# Designing a nanobody against a cyanophycin synthase-like domain

The target is a cyanophycin synthase-like N-terminal domain-containing protein from unclassified Armatimonadota.

Target sequence: MVGKLKVVEILFCSSNRVKLVIEMPDPNCYSTKHAPHIPKLLFKLFPHLARHRCENDSGLSFRKECRSTEIPHLFEHLIIELQGQAQRSGVLKGETQWNWRVDPKGRFHVYVDYQNEILVLGAIRVAEQIIQALDNRGIEHIDVAAEIEQLRKLVEIGSHLQNLSPNAREHQEKPCKEANLRPVGA

Starting nanobody, numbered sequentially along the chain: QVQLVESGGGLVQAGGSLRLSCAASERISDFAAMGWFRQAPGKEREFVAAITMSPDKTDYADSVKGRFTISRDNNKNTISLQMNSLKPEDTAVYYCAAQDIGRGLRREEYYDHWGQGTQVTVSS

Co-folded model of the target and the binder:
Amino acid sequence: MVGKLKVVEILFCSSNRVKLVIEMPDPNCYSTKHAPHIPKLLFKLFPHLARHRCENDSGLSFRKECRSTEIPHLFEHLIIELQGQAQRSGVLKGETQWNWRVDPKGRFHVYVDYQNEILVLGAIRVAEQIIQALDNRGIEHIDVAAEIEQLRKLVEIGSHLQNLSPNAREHQEKPCKEANLRPVGA
Amino acid sequence: QVQLVESGGGLVQAGGSLRLSCAASERISDFAAMGWFRQAPGKEREFVAAITMSPDKTDYADSVKGRFTISRDNNKNTISLQMNSLKPEDTAVYYCAAQDIGRGLRREEYYDHWGQGTQVTVSS
């Protein structure tokens, strides 16, 4: 198995959050420490990504965090950035977790806020393509501006579908299984 | 049940060095991260240093950067904290901790398993 990030499951949760199950088969590829070209090229493509704030309590800019962080963590922030490029939004948050006492090594859980289900699905697909292209040195085959424009069109399509078929959204989302979270105010 | 046992504490003069060690009852490679916290008398417990198990990533509190080094030894099933240029304000009980779920490294609530602590006293 090559050391590539793969999204193997997507679960929509309550509170407008999506959970991604990620597999990375090669332990030598988990970290930006072993693939420093990936964040370097991403920050050229998305300068605003480098200024994201990490919710992991270190206080570092995302540029500094990416000197040594998990590739799925970089993926999380890219999905957030792509959504922001396509649709004006408030603060979108995310979190990357793993538990290899329970899950196989190389399995990660990525949580990302969304405002638009069709947009976040598009953003996930584009983010996966970008990460894979950077790892393979194939980024020149991706027109990033065109991909962002397609994401903007997905926002428009989602709006129109809601207006045409309000009852079509009666399916309830599956609840996510929450990670070890503390109560607010504790 | 996971057990963590610290050793290497003691009394040392300012400017001196100590090396703390923490032995785990389970393979340390199975945790997401391990780290060190400390608590001085009358103060809240505070983050000192941590290391993730795979991939390698270290983080240090600002007050100890450049003086302390965290390391791990998978063969001995231990983590260590090399403490150089010790100051009286480093005086505290030092706790080893381990994290089941990988996430942030600095908050004590992210750590599920704790040792009993070892005293470090730095005299002026």
């Amino acid at each position: 198995m090559v050391g590539k990030l793969k999204v193997v499951e997507i679960l929509f949760c309550s509170s407008n959050r999506v959970k991604l199950v990620i597999e990375m088969p090669d332990p030598n590829c988990y970290s930006t420490k072993h693939a420093p070209h990936i964040p370097k090229l991403l920050f050229k493509l998305f300068p605003h990504l480098a200024r994201h704030r990490c919710e992991n309590d270190s206080g570092l800019s995302f540029r500094k965090e990416c000197r040594s962080t998990e590739i799925p963590h970089l993926f999380e922030h890219l999905i957030i950035e792509l959504q922001g490029q396509a649709q004006r939004s408030g603060v979108l948050k995310g979190e990357t977790q793993w538990n290899w006492r329970v899950d196989p090594k190389g399995r990660f859980h990525v949580y990302v806020d969304y405002q638009n289900e069709i947009l976040v699905l598009g953003a996930i697909r584009v983010a996966e393509q970008i990460i894979q292209a950077l790892d393979n040195r194939g980024i020149e085959h991706i027109d990033v501006a065109a991909e962002i424009e397609q994401l903007r069109k997905l926002v428009e399509i989602g709006s129109h579908l809601q207006n045409l078929s309000p009852n079509a959204r009666e399916h309830q989302e599956k609840p996510c299984k929450e990670a070890n979270l503390r109560p607010v105010g504790a | 049940q996971v057990q963590l046992v610290e050793s290497g504490g003691g009394l040392v003069q300012a400017g001196g060095s100590l090396r703390l060690s923490c032995a785990a009852s389970e393979r340390i490679s199975d945790f997401a991260a391990m780290g060190w916290f400390r608590q001085a008398p009358g103060k809240e417990r505070e983050f000192v240093a941590a290391i993730t198990m795979s991939p390698d990533k270290t983080d240090y509190a600002d007050s100890v950067k450049g003086r302390f080094t965290i390391s791990r030894d998978n063969n001995k099933n231990t983590i260590s904290l090399q403490m150089n240029s010790l100051k009286p304000e480093d005086t505290a009980v030092y706790y080893c901790a381990a994290q089941d779920i990988g996430r942030g490294l600095r908050r004590e609530e992210y750590y599920d398993h704790w040792g009993q602590g070892t005293q470090v006293t730095v005299s002026s």

All structures and binding outcomes described here are computed predictions, not measurements.

## CDR1, CDR3 and the target's central strand

The first variant combines Ser29Asp in CDR1 with Ile101Thr in CDR3, and predicted affinity increases over the starting design. Binder position 29 only grazes target Lys105, before and after. Ile101 lies against target Gln97, Asn99 and Asn180, whereas threonine keeps the Gln97 contact and hydrogen bonds to Asn99. A small polar side chain plausibly suits these amides, although neither mutation is tested alone. Both are carried forward.

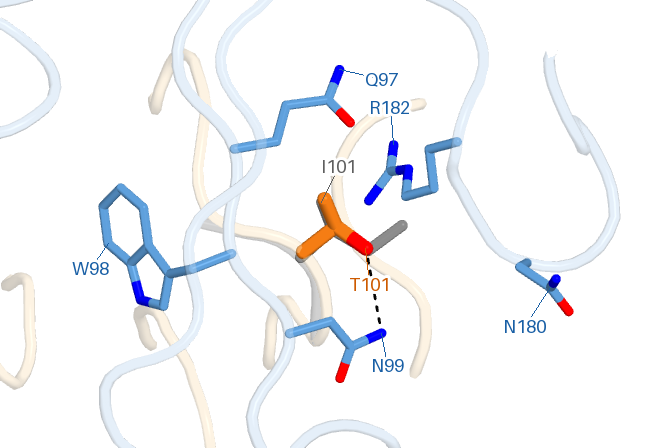
Ile101Thr near target Gln97, Asn99 and Asn180, with the old side chain in gray, the new one in orange and target residues in blue. The close-ups each come from a single predicted structure, whose polar contacts are dashed; the text counts only contacts that most of the models share.

Once Gly102Asp is introduced in CDR3, the nanobody becomes a far weaker binder in the model. Gly102 makes a backbone-to-backbone hydrogen bond with target Trp98, but the variant cannot be placed reliably on the target. A carboxylate may be unwelcome beside this aromatic ring and the acidic target Glu70. Glycine stays.

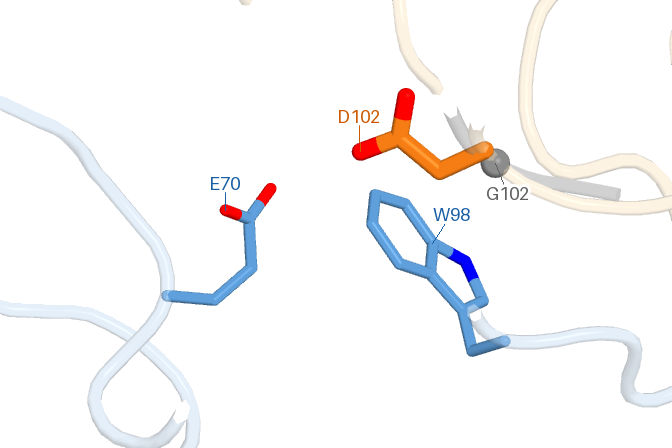
Gly102Asp laid onto the earlier design's pose, with target Glu70 and Trp98.

The predicted interaction between the target and the Ala32Gly variant is essentially unaffected. Removing this CDR1 methyl group leaves little contact with target Trp98, and binder Pro55 leaves target Ser31. Meanwhile, binder Asp56 gains a salt bridge with target Lys33, and binder Arg103 settles against target Gln97. These shifts may offset one another, and alanine is retained.

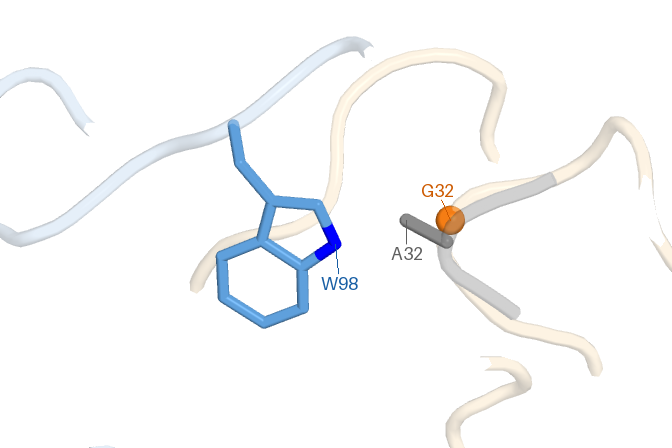
Ala32Gly beside target Trp98.

In the variant with Asp100Glu and Gly102Phe, both in CDR3, predicted recognition is about equal to that of the best design so far. Glutamate preserves the salt bridge with target Arg101, while phenylalanine keeps the backbone hydrogen bond and adds packing against target Trp98. Position 102 can therefore hold a ring, at least in this pairing, but with no net gain neither mutation is kept.

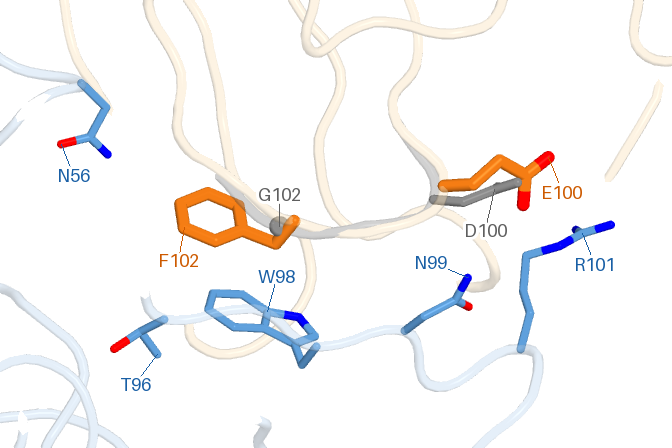
Asp100Glu and Gly102Phe with target Trp98, Asn99 and Arg101.

## Flanking charges and the base of CDR3

Following Lys57Leu in CDR2 and Arg103Met in CDR3, predicted affinity falls sharply relative to the best design so far. Lys57 forms a salt bridge with target Glu65, and Arg103 another with target Glu95. Leucine instead rests on target Ser68 and Thr69, and methionine on target Gln97 and Arg182. The new packing apparently cannot replace charge pairing, though the cost cannot be divided between the two sites. Both basic residues stay.

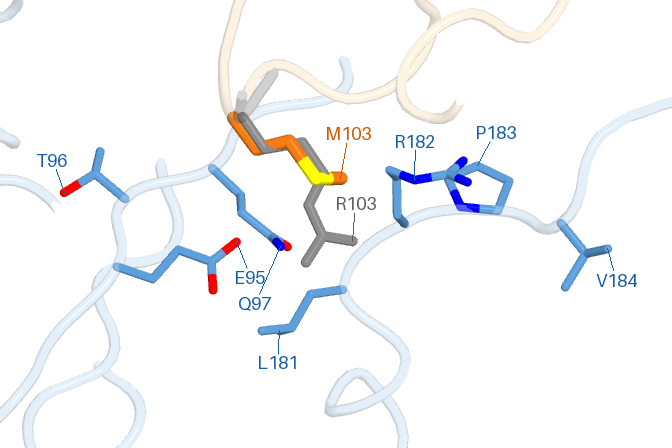
Arg103Met among target Glu95, Gln97 and Arg182.

With Gln99His in CDR3, the nanobody is expected to become a much weaker binder, and the mutation is dropped. Binder Gln99 has no consistent contact with the target, yet the variant finds no dependable binding position. The contacts do not explain this, although glutamine might help shape the loop.

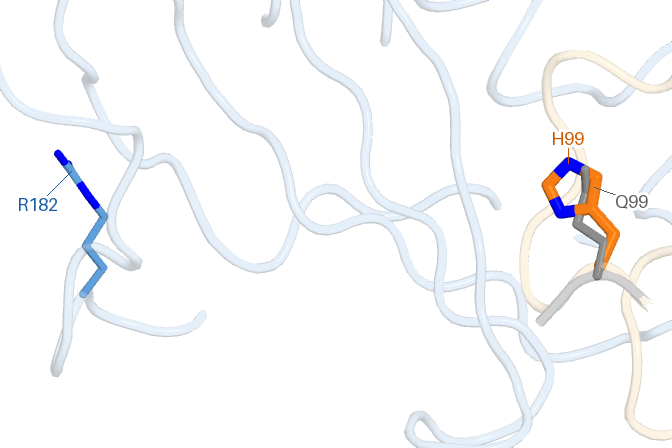
Gln99His with target Arg182.

## Around target Trp98

The modelled interaction benefits when Phe31Ile in CDR1 is combined with Thr52Asn in CDR2. Isoleucine gives up most of the phenylalanine's contact with target Arg101. Asparagine, however, hydrogen bonds to target Glu70 and lies against Trp98, where threonine had no lasting contact. Binder Ser54 also gains a backbone hydrogen bond to Trp98, and binder Pro55 packs against target Tyr30 and Trp98. Better seating of CDR2 is a likely explanation, but the credit belongs to the pair, and both are carried forward.

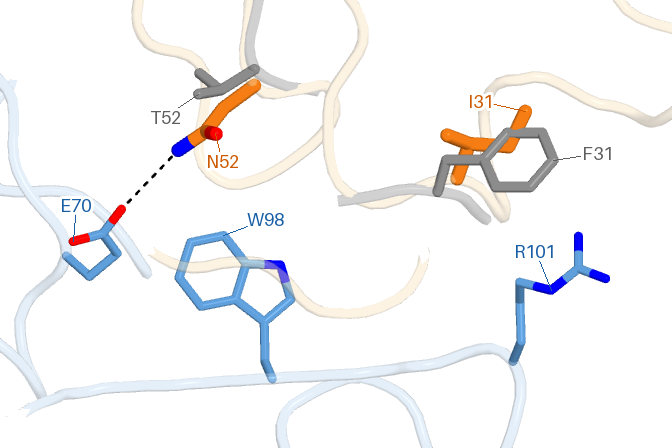
Thr52Asn and Phe31Ile with target Glu70, Trp98 and Arg101.

In the Asp56Leu variant, predicted recognition is poorer than in the best design so far. This CDR2 aspartate forms a salt bridge with target Lys33 and a backbone hydrogen bond to target Ser68. Leucine makes neither and only brushes Ser68, suggesting that a hydrophobic side chain has little to offer at this polar edge. Aspartate stays.

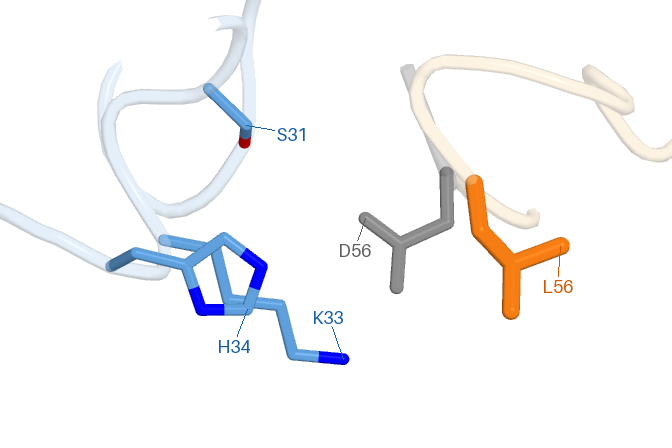
Asp56Leu near target Ser31, Lys33 and His34.

Predicted affinity following Gly102Trp is far below that of the best design so far. Like the earlier phenylalanine, tryptophan keeps the backbone hydrogen bond and packs against target Trp98. Here, though, binder Ser54 loses its bond to Trp98, and binder Pro55 loses target Tyr30 and Trp98. The larger ring may crowd out the newly seated CDR2, so glycine is retained.

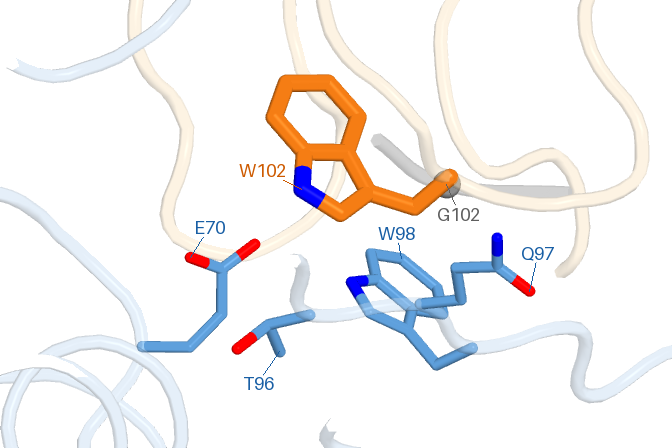
Gly102Trp with target Glu70, Gln97 and Trp98.

## The acidic target loop and the CDR2 tip

Once Arg106Ser is introduced in CDR3, the nanobody is predicted to be neither an appreciably tighter nor a weaker binder. Arginine lies against target Asp57 and Ser58, which serine hardly reaches. Neighboring binder Arg107 gains a hydrogen bond to the backbone of target Glu55, perhaps compensating. The mutation is not adopted.

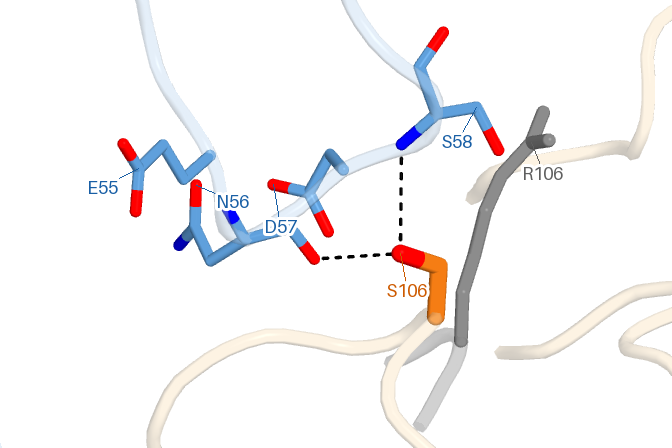
Arg106Ser beside target Glu55, Asn56, Asp57 and Ser58.

The predicted interaction between the target and the variant carrying Ser54Phe and Asp56Gln in CDR2 suffers badly. Phenylalanine reaches target Tyr30 and Trp100, but the serine's backbone hydrogen bond to target Trp98 disappears. Glutamine loses the aspartate's links to target Lys33 and Ser68, and binder Pro55 leaves target Trp98 and Phe108. Bulk at 54, lost charge at 56 or both could be responsible, and neither mutation is kept.

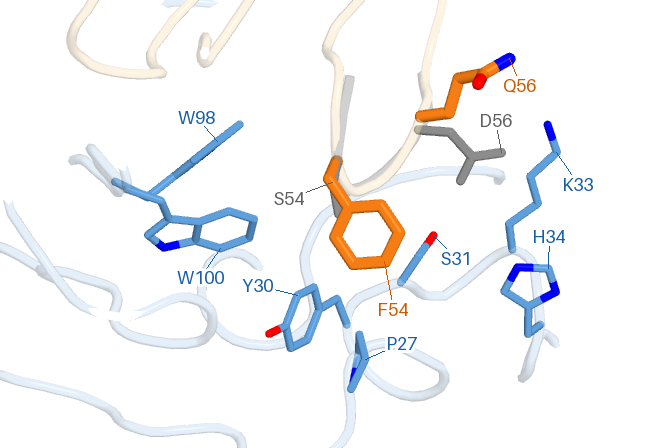
Ser54Phe and Asp56Gln with target Tyr30, Lys33, Trp98 and Trp100.

In the variant with Arg107Thr and Tyr110Phe in CDR3, modelled recognition is poorer than in the best design so far. Arg107 rests against target Asp57, while threonine only skims target Asn56. Phe110 packs against Asn56, where tyrosine merely grazed target Glu55. Binder Asp59 also ends up close to target Asp57, so removing a positive charge may leave these acids repelling each other. The pair is set aside.

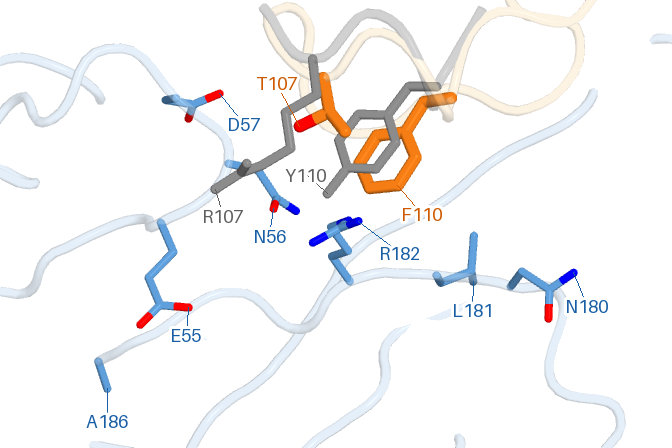
Tyr110Phe and Arg107Thr near target Glu55, Asn56 and Asp57.

Following Pro55Ile in CDR2, predicted affinity rises above that of the best design so far. Proline contacts target Tyr30, Glu70, Trp98 and Phe108. Isoleucine keeps Tyr30 and Glu70 but trades the others for Ser31 and Thr69, and its branched side chain may fit this surface more closely.

The surroundings also adjust. Binder Asp30 gains a salt bridge with target Lys105, and binder Lys57 hydrogen bonds to the backbone of target Ser68. Binder Ser54 exchanges its hydrogen bond to target Trp98 for packing. Binder Asp56 loses its links to target Lys33 and Ser68, which are evidently dispensable in this arrangement. Ile55 is carried forward.

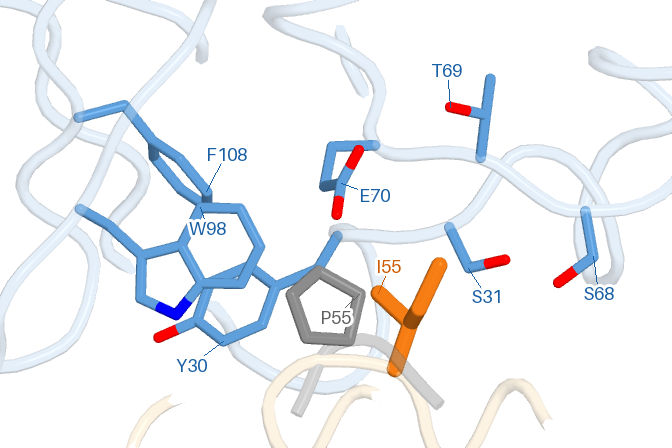
Pro55Ile among target Tyr30, Ser31, Thr69, Glu70 and Trp98.

With Ser54Glu, the nanobody becomes a far weaker binder in the prediction, with no reliable placement on the target. Serine nestles against target Trp98 and Trp100, where a longer, charged side chain is probably hard to accommodate. Together with the phenylalanine variant, this suggests that space is limited, and serine stays.

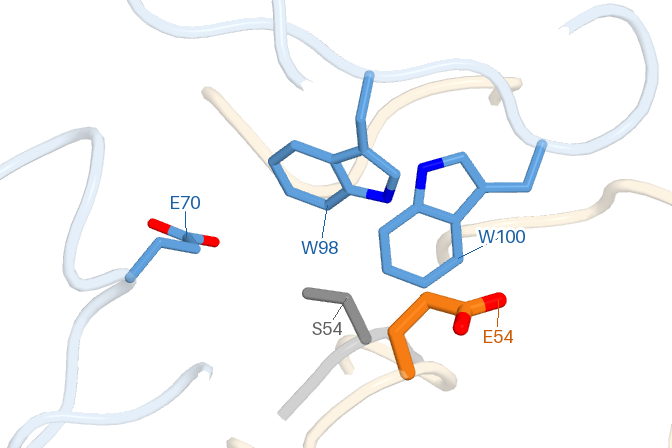
Ser54Glu laid onto the earlier design's pose, with target Glu70, Trp98 and Trp100.

The computed interaction suffers when Ile55Leu and Lys57Arg are combined in CDR2. Arginine reproduces the lysine's contacts with target Glu65 and Ser68. Leucine retains target Ser31, Thr69 and Glu70 but misses Tyr30, and the salt bridge from binder Asp30 to target Lys105 is lost. Side-chain shape at 55 may matter, although the pairing leaves this unproven. Neither mutation is kept.

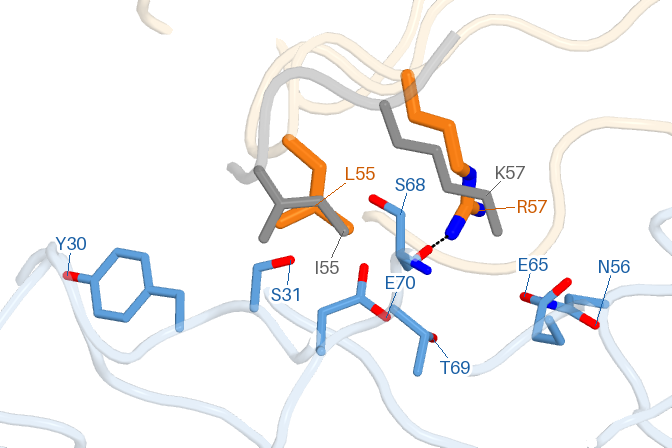
Ile55Leu and Lys57Arg with target Tyr30, Glu65, Ser68 and Glu70.

## What the target asks of a binder

The best design overall carries Ser29Asp, Phe31Ile, Thr52Asn, Pro55Ile and Ile101Thr. It is predicted to bind far better than the starting nanobody, with a confidently modelled interface.

Final sequence: QVQLVESGGGLVQAGGSLRLSCAASERIDDIAAMGWFRQAPGKEREFVAAINMSIDKTDYADSVKGRFTISRDNNKNTISLQMNSLKPEDTAVYYCAAQDTGRGLRREEYYDHWGQGTQVTVSS

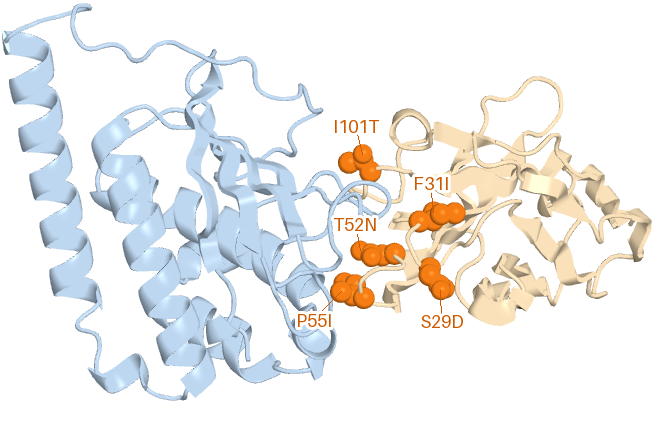
The final complex, with the target in pale blue, the binder in pale orange and side chains that differ from the start as orange spheres.

The predictions favor compact residues around target Trp98: binder Ala32, Asn52 and Ser54 against it, and Gly102 bonded to its backbone. They also favor an amide at binder position 52 to reach target Glu70, isoleucine at 55 against target Tyr30, Ser31 and Thr69, and threonine at 101 beside target Gln97. The support for Asn52 and Thr101 comes from paired mutations.

Around this center, the predictions favor complementary charges. Basic residues at binder positions 57 and 103 meet target Glu65 and Glu95, while acidic residues at 30 and 100 meet target Lys105 and Arg101. Binder Gln99, Asp56 and Arg107 appear worth retaining, whereas positions 32 and 106 tolerate smaller residues.

The changes to avoid, on these predictions, are acids at binder positions 54 or 102, tryptophan at 102, histidine at 99, probably bulk at 54, and hydrophobic replacements that give up salt bridges for extra packing.